An arginine, charged and long, stands among the leucines and isoleucines of a largely helical site on chorismate mutase from Legionellales. That site is the target of a 77-residue minibinder with two helices. All structures and binding effects here are model predictions, and experiments might show something different.

Target sequence: MDTLDELRKQIEQADANLIELLAKRQELSKQIGALKSKEGKKITDRSREKQLFEYYGHLSKEYHLQQEFINRVFKIIIANSRKVQK

Starting binder: QEEDEGTEEGREERELQRKMEEFVNEQLPKIRRQARELIAEVEASGGLSEEEKEELIQLIKIAAVLMLALVMSLFDS

In silico complex, binder last:
């Protein structure tokens, strides 16, 4: 009888894992920024950013999700990563 | 690259890259497997309407795609 509740708890765990991965990504971005300070070089790579968005388009098609939604979320994530590298 | 092995900064950078590669290689198949298994559980549920199944599966797919994209953004740095 609690099948829906059990599935919702599993989905909530997936959301928690996503948040944990985002936090880990932000931490790694800080570490990368610190190493770049030592070298005096930026990690802004337009070619890599284009490749990432092509990959996101592939994922959107594979999972039958709206690409506009994924693009909007990742614009925020990428912008935030550049701020933590300062 | 070949000559960076002996410096402290080169060693730190290579170790960070190794940790990132290990993390990526571990997480990508794990995320895909977990999403596939959870979707299968939702589809097999006899207690959910088709509309409820569709809503839950969309949430699972969104989380999975965002996790995969986050992990891949680390691998290509």
């Amino acid at each position: 009888m609690d099948t829906l509740d059990e599935l919702r708890k599993q989905i909530e765990q997936a959301d928690a894992n996503l948040i944990e991965l985002l936090a880990k990504r932000q931490e790694l971005s800080k570490q990368i920024g610190a190493l770049k300070s030592k070298e005096g070089k930026k990690i802004t790579d337009r070619s890599r950013e284009k490749q990432l968005f092509e990959y996101y388009g592939h994922l959107s098609k594979e999972y039958h999700l709206q690409q506009e939604f994924i693009n909007r979320v990742f614009k925020i994530i990428i912008a935030n990563s550049r701020k933590v590298q300062k | 690259q070949e000559e960076d092995e002996g410096t402290e900064e080169g060693r730190e950078e290579r170790e960070l890259q190794r940790k990132m590669e290990e993390f990526v290689n571990e997480q990508l198949p794990k995320i895909r497997r977990q999403a596939r298994e959870l979707i299968a559980e939702v589809e097999a549920s006899g207690g959910l309407s088709e509309e409820e199944k569709e809503e839950l599966i969309q949430l699972i797919k969104i989380a999975a795609v965002l996790m995969l994209a986050l992990v891949m953004s680390l691998f290509d740095s």

The arginine is the target's Arg25, which begins hydrogen-bonded to binder Ser73. Each trial mutates the parent, the best binder so far, and is compared with it.

What does p.Ala64Val do in the binder's second helix?

Prediction: The mutation is predicted to be tolerated, with no gain. Alanine only grazes target Tyr63, whereas the branched valine rests against it. The closer contact apparently adds little, and the parent stays.

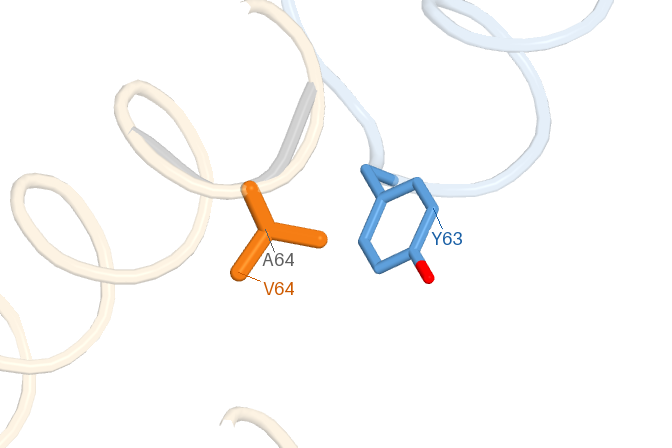
The p.Ala64Val mutation beside target Tyr63, with the old side chain gray, the new one orange and target residues blue. Dashes in these pictures mark polar contacts in a single prediction; some don't hold up in repeat predictions, and the text doesn't count them.

How does p.Phe23Tyr fare in the first helix?

Prediction: Predicted affinity holds steady. Either ring lies against target Leu21 and Lys24, and the added hydroxyl finds no new partner. Phe23 remains.

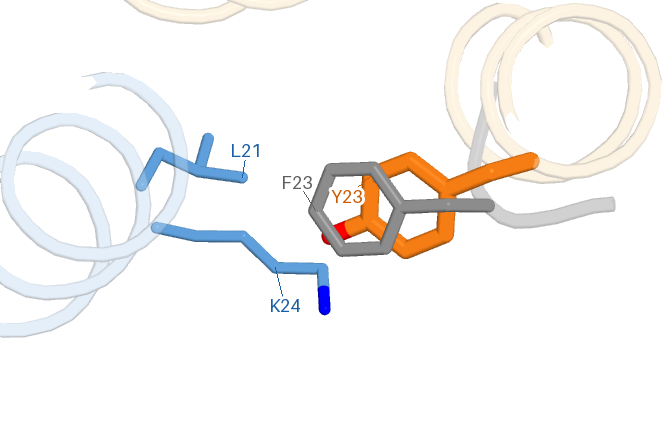
The p.Phe23Tyr mutation with target Leu21 and Lys24.

What follows from p.Leu48Tyr + p.Leu70Pro?

Prediction: The pair is predicted to destabilize the complex severely. In the parent, loop residue Leu48 touches target Leu4, while Leu70 in the second helix nestles among target Leu21, Leu22, Arg25, Phe74 and Ile77. The variant cannot be placed reliably, so its contacts are unknown. Proline, which disrupts helical hydrogen bonding, is the likelier cause, but neither mutation is tested alone. Both are dropped.

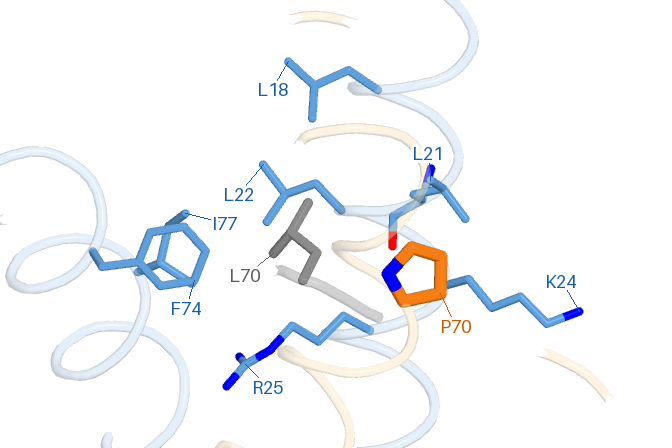
The p.Leu70Pro mutation, overlaid on the parent's pose, near target Leu21, Leu22, Arg25, Phe74 and Ile77.

What is the effect of p.Lys61Gln in the second helix?

Prediction: Binding is predicted to stay about the same. Lysine lies along target Tyr63 and Leu65, and glutamine keeps only the tyrosine contact. The positive charge seems dispensable, but the parent is unchanged.

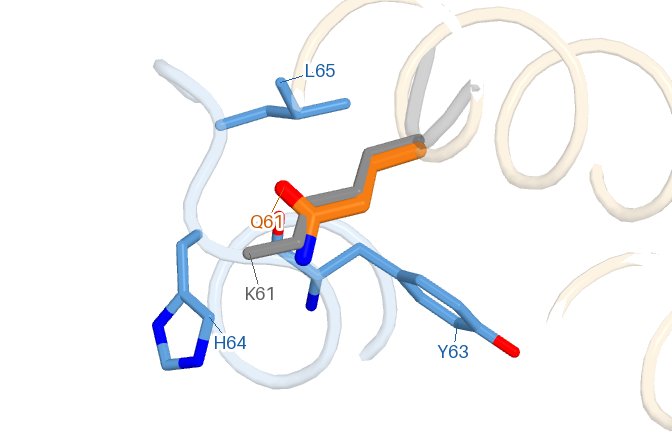
The p.Lys61Gln mutation with target Tyr63, His64 and Leu65.

And p.Lys61Ser, at the same position?

Prediction: This too is predicted to be tolerated. The short serine touches both target Tyr63 and Leu65, as lysine does, although binder Leu70 slips away from target Leu21. Length appears to matter little here, and the parent keeps its lysine.

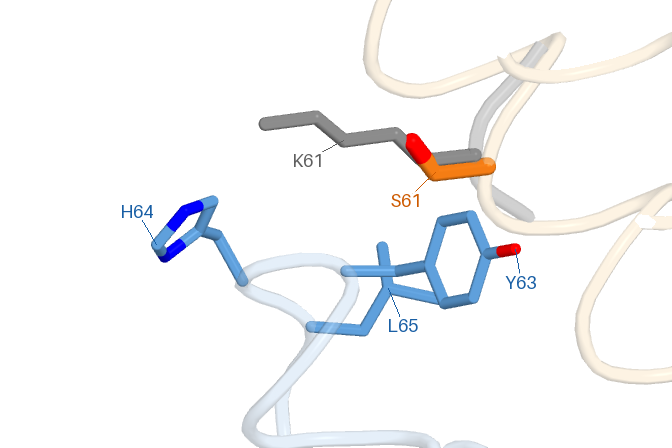
The p.Lys61Ser mutation with target Tyr63, His64 and Leu65.

What comes of p.Ala63Gln in the second helix?

Prediction: Predicted affinity is essentially level. Alanine scarcely reaches target Asp15 and Leu18. Glutamine meets target Ala14 and hydrogen-bonds to target Asp15 and the backbone of target Ile11. Meanwhile, binder Met67 loses target Asn17 and binder Leu70 loses target Leu21, which may cancel the benefit. Ala63 stays.

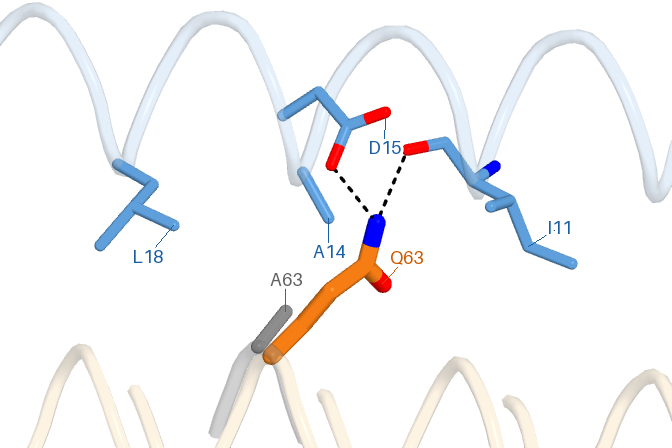
The p.Ala63Gln mutation among target Ile11, Ala14, Asp15 and Leu18.

How does the complex respond to p.Ala69Trp?

Prediction: The mutation is predicted to impair binding. Ala69, in the second helix, sits against the rings of target Tyr56 and Phe74. With tryptophan, no dependable binding arrangement emerges. A plausible inference is that the space cannot hold so large a side chain, and the variant is discarded.

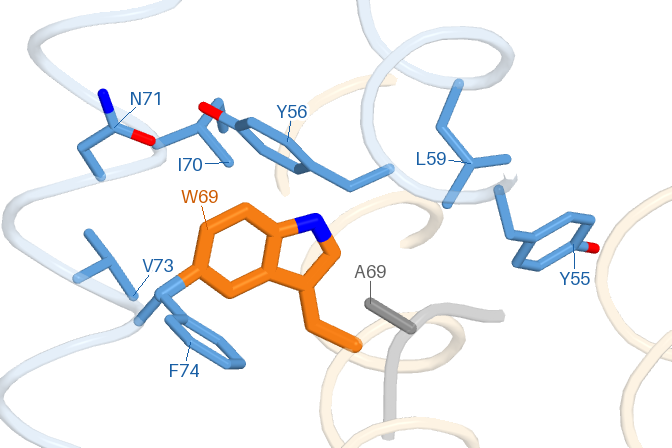
The p.Ala69Trp mutation near target Tyr55, Tyr56, Leu59 and Phe74.

What does p.Ser77Leu do at the binder's C-terminus?

Prediction: It is predicted to boost binding greatly. Serine merely brushes target Ile32 and Arg48. Leucine settles against target Arg25, Leu28 and Ser29, with a backbone hydrogen bond to target Lys36, and binder Ala69 gains a backbone hydrogen bond to target Tyr56. The nonpolar side chain probably anchors the tail by covering the target's leucine and the hydrocarbon stem of its arginine. This variant becomes the parent.

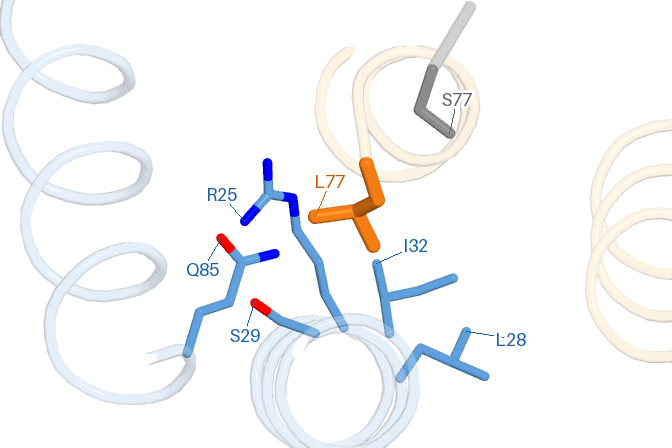
The p.Ser77Leu mutation with target Arg25, Leu28, Ser29 and Ile32, the earlier binder overlaid on the variant's pose.

What happens with p.Lys61Ser + p.Leu74Met, both in the second helix?

Prediction: Together they are predicted to improve binding. Ser61 touches target Tyr63 and Leu65, where this parent's lysine reaches only the tyrosine. Met74 keeps leucine's partners, target Arg25 and Leu28. Elsewhere, binder Glu13 gains target Leu35, while binder Met20 and Leu38 lose contacts and Ala69 loses its hydrogen bond.

Serine alone was neutral in an earlier parent, which hints that the flexible methionine helps. However, methionine is never tested alone, and the contacts do not clearly explain the gain. Both mutations are carried forward.

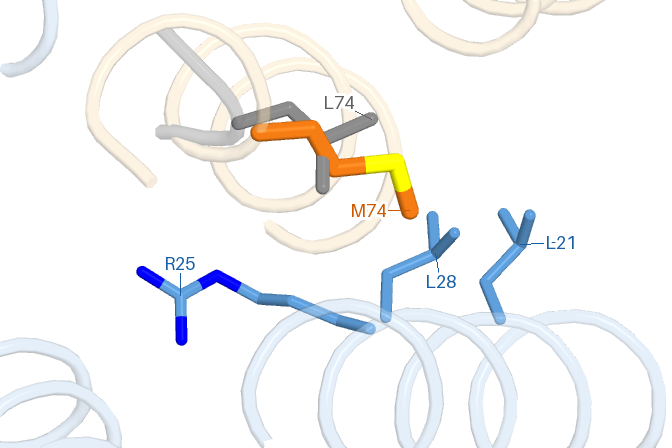
The p.Leu74Met mutation with target Leu21, Arg25 and Leu28.

How does p.Ala63Arg compare with the parent?

Prediction: Predicted affinity hardly moves. Alanine is at the edge of contact with target Ala14 and Asp15, whereas arginine lies along target Ile11 and Ala14 and forms a salt bridge with that aspartate. The contacts lost by binder Met20, Leu38 and Ala69 return, but binder Glu41, Leu66 and Met67 each give one up. As with glutamine, reaching the aspartate brings no net benefit, so alanine stays.

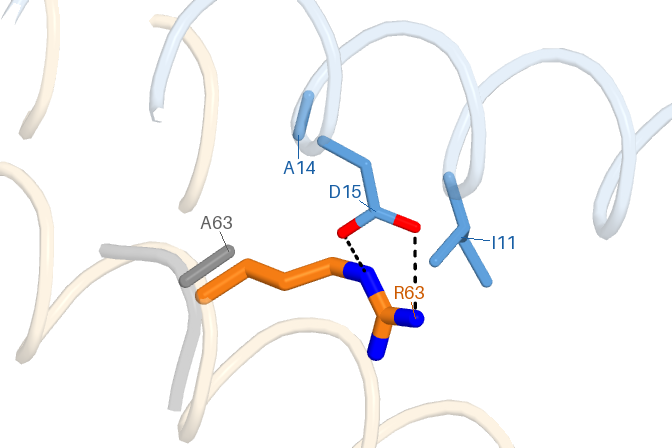
The p.Ala63Arg mutation with target Ile11, Ala14 and Asp15.

What results from p.Leu59Arg + p.Ser73Asp in the second helix?

Prediction: The combination is predicted to be highly damaging. Binder Arg59 touches target Ile11, as leucine did, and Asp73 replaces serine's hydrogen bond to target Arg25 with a salt bridge. Binder Leu77 loses its contact with that arginine, among other shifts. Shielding new charges from water in a mostly nonpolar interface may cost more than the salt bridge repays, though the two mutations cannot be judged separately. Neither is kept.

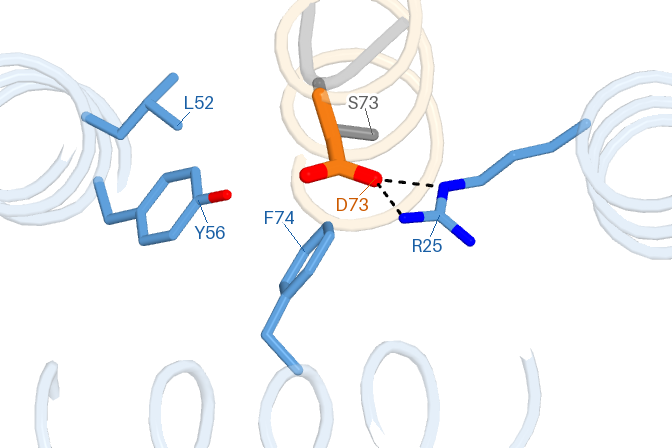
The p.Ser73Asp mutation with target Arg25, Leu52, Tyr56 and Phe74.

What difference does p.Ser61Ile make?

Prediction: The mutation is predicted to be neutral. Isoleucine meets the same target residues as serine, Tyr63 and Leu65, and gains and losses elsewhere appear to balance. Charged, polar and nonpolar residues have now behaved similarly here, suggesting a permissive position. Ser61 remains.

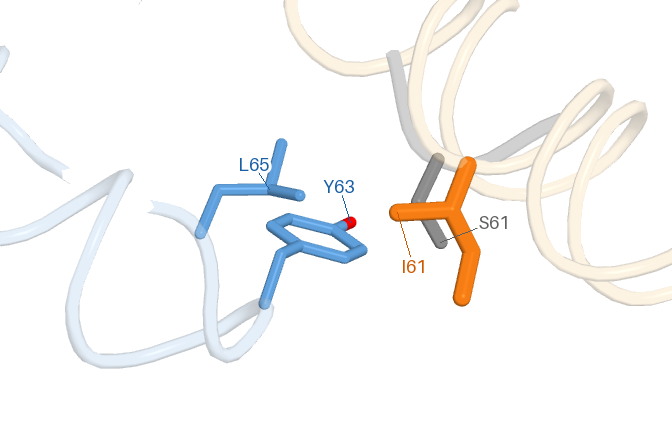
The p.Ser61Ile mutation beside target Tyr63 and Leu65.

What is the outcome of p.Ala69Gly?

Prediction: Predicted affinity rises. Alanine presses on target Tyr56 and Phe74, while glycine only skims those rings and target Tyr55 and Leu59. Binder Glu9 and Gly10 also lose contact with target Glu39, so added contacts cannot explain the result. Glycine usually makes a helix less stable, but here removing a methyl group may relieve crowding, which would also fit the result for tryptophan. Gly69 joins the parent.

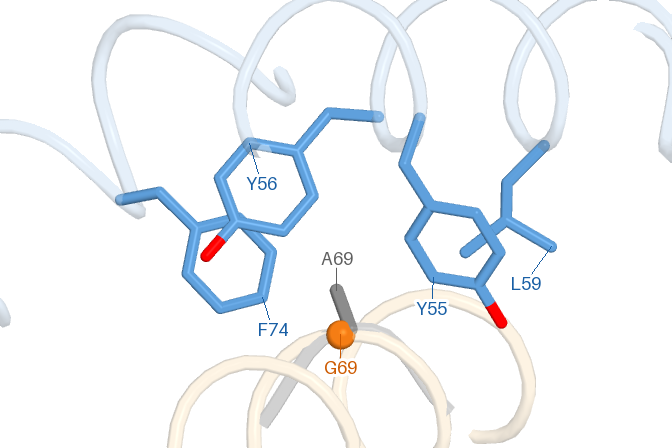
The p.Ala69Gly mutation among target Tyr55, Tyr56, Leu59 and Phe74.

What does the charge reversal p.Glu41Lys do in the first helix?

Prediction: It is predicted to be tolerated, without advantage. Glutamate touches target Leu7 and hydrogen-bonds to target Gln10. Lysine keeps the hydrogen bond and trades the leucine contact for a salt bridge with target Asp2, while binder Leu38 regains target Ile11. Water may compete for an ion pair so near the target's terminus. Glu41 stays.

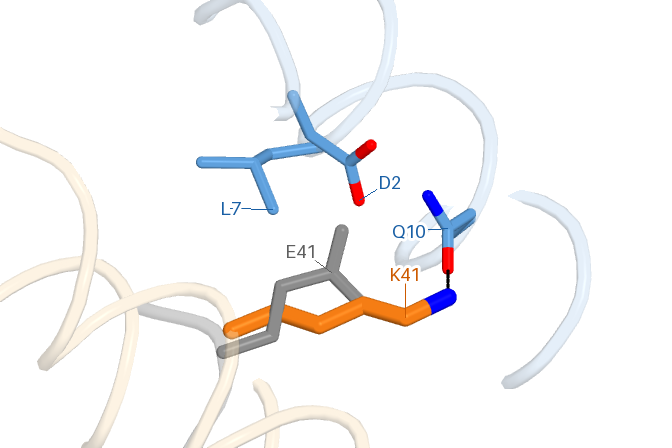
The p.Glu41Lys mutation with target Asp2, Leu7 and Gln10.

How does p.Met67Tyr + p.Asp76Tyr turn out in the second helix?

Prediction: The pair is predicted to diminish binding. Tyr67 retains methionine's partners, target Asn17, Leu18 and Leu21. Tyr76 gives up a salt bridge with target Arg48 but lies against it and target Gln51 and Leu52. Binder Phe23 loses target Lys24, and target Leu21 exchanges binder Val71 for Met74. A rigid ring at 67 may displace its neighbors, or the salt bridge may be missed. The parent stands.

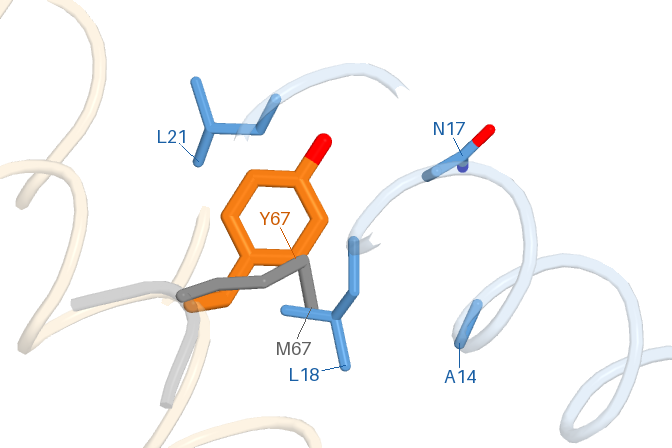
The p.Met67Tyr mutation with target Ala14, Asn17, Leu18 and Leu21.

What happens on introducing p.Val65Ala in the second helix?

Prediction: Binding is predicted to be much the same. Valine touches target Leu59, Tyr63, Leu65 and Ile70, while alanine keeps only the tyrosine, and binder Ser61 loses target Leu65. The contacts do not explain why this costs so little, though alanine's preference for helices might compensate. Val65 is retained.

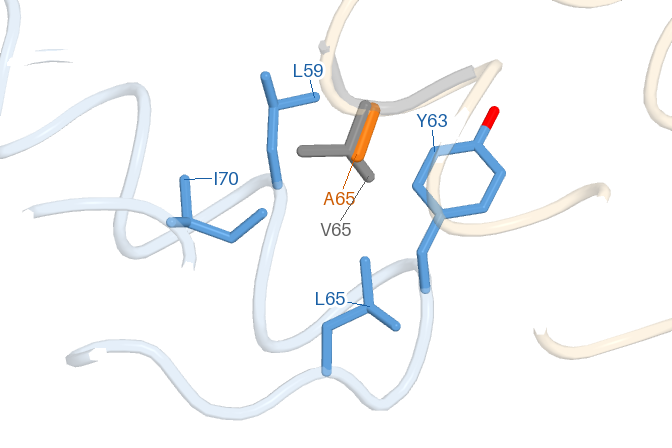
The p.Val65Ala mutation with target Leu59, Tyr63, Leu65 and Ile70.

How does p.Leu38Phe affect the interface?

Prediction: The mutation is predicted to stabilize the complex. In this parent, Leu38 in the first helix reaches only target Gln10. Phenylalanine spans target Leu7, Gln10 and Ile11, although binder Leu56 lets go of that isoleucine. The broad ring probably covers this nonpolar stretch more fully, and the variant becomes the parent.

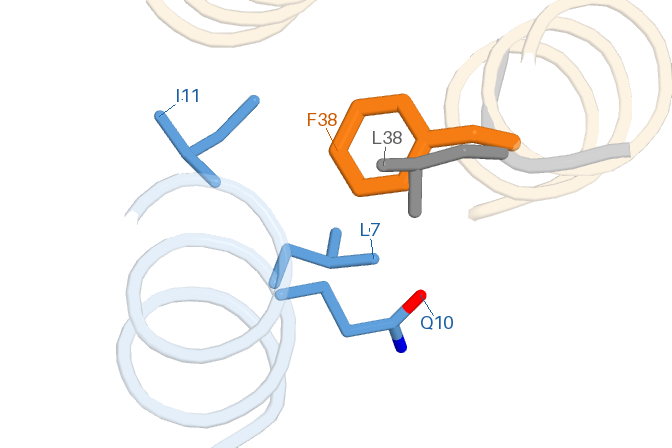
The p.Leu38Phe mutation with target Leu7, Gln10 and Ile11.

What does p.Glu41Lys do with Phe38 beside it?

Prediction: Again, predicted affinity is about unchanged. Both side chains simply lean on target Leu7, and no salt bridge forms. Binder Ala64 gains target Tyr63 and binder Phe75 gains a backbone hydrogen bond to target Arg48, to no evident effect. The sign of the charge seems unimportant, and glutamate stays.

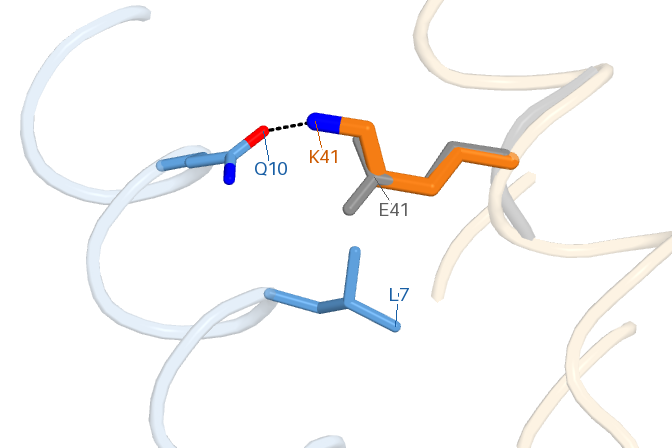
The p.Glu41Lys mutation beside target Leu7 and Gln10.

What does p.Asp76Tyr do by itself?

Prediction: It is predicted to be tolerated but no better. Aspartate now touches target Arg48 without a salt bridge, and tyrosine extends the contact to target Gln51 and Leu52. This points toward Tyr67 as the burden in the earlier pair, though that parent differed and did have the salt bridge. Asp76 is kept.

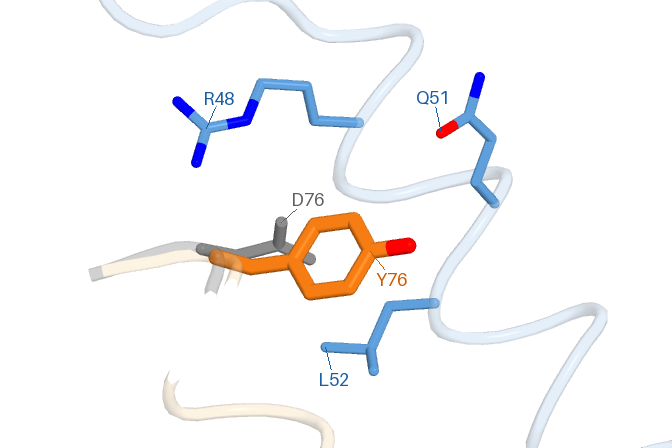
The p.Asp76Tyr mutation with target Arg48, Gln51 and Leu52.

Which design is the best overall?

It carries p.Leu38Phe + p.Lys61Ser + p.Ala69Gly + p.Leu74Met + p.Ser77Leu. It is predicted to bind far better than the starting design, and its interface is modelled with confidence.

Final binder: QEEDEGTEEGREERELQRKMEEFVNEQLPKIRRQAREFIAEVEASGGLSEEEKEELIQLISIAAVLMLGLVMSMFDL

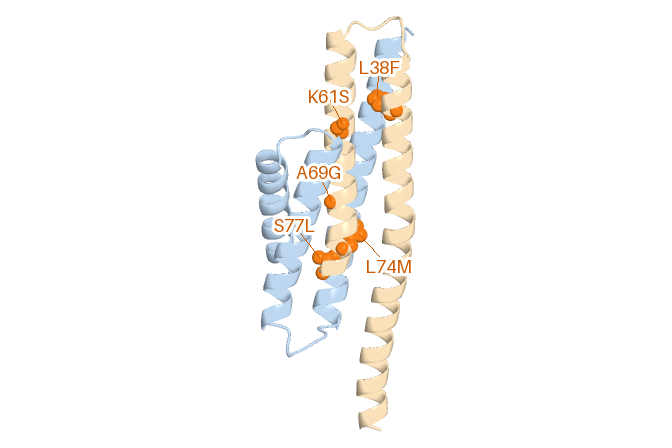
The whole final complex, with the target pale blue, the binder pale orange and the side chains that differ from the start as orange spheres.

What does this target want from a binder?

The predictions favor nonpolar side chains sized to fit. Binder Leu66, Met67 and Leu70 form the center, together covering target Leu18, Leu21, Phe74 and Ile77, while binder Ile62, Val65 and Leu68 meet the region around target Tyr63 and Leu65. Toward one end, an aromatic ring at binder position 38 suits target Leu7 and Ile11. Toward the other, leucine at 77 gives the largest predicted gain, lying with Met74 against target Arg25 and Leu28. Binder position 69, facing the target's aromatic rings, does best with glycine.

The final model keeps a hydrogen bond from binder Ser73 to target Arg25 and a salt bridge from binder Arg32 to target Glu62, but added polar contacts bring no predicted gain. Binder positions 41, 61 and 63 accept varied chemistry. The predictions argue against bulk at 69 and, less certainly because they come from paired mutations, against proline at 70, tyrosine at 67 and new charges at 59 and 73.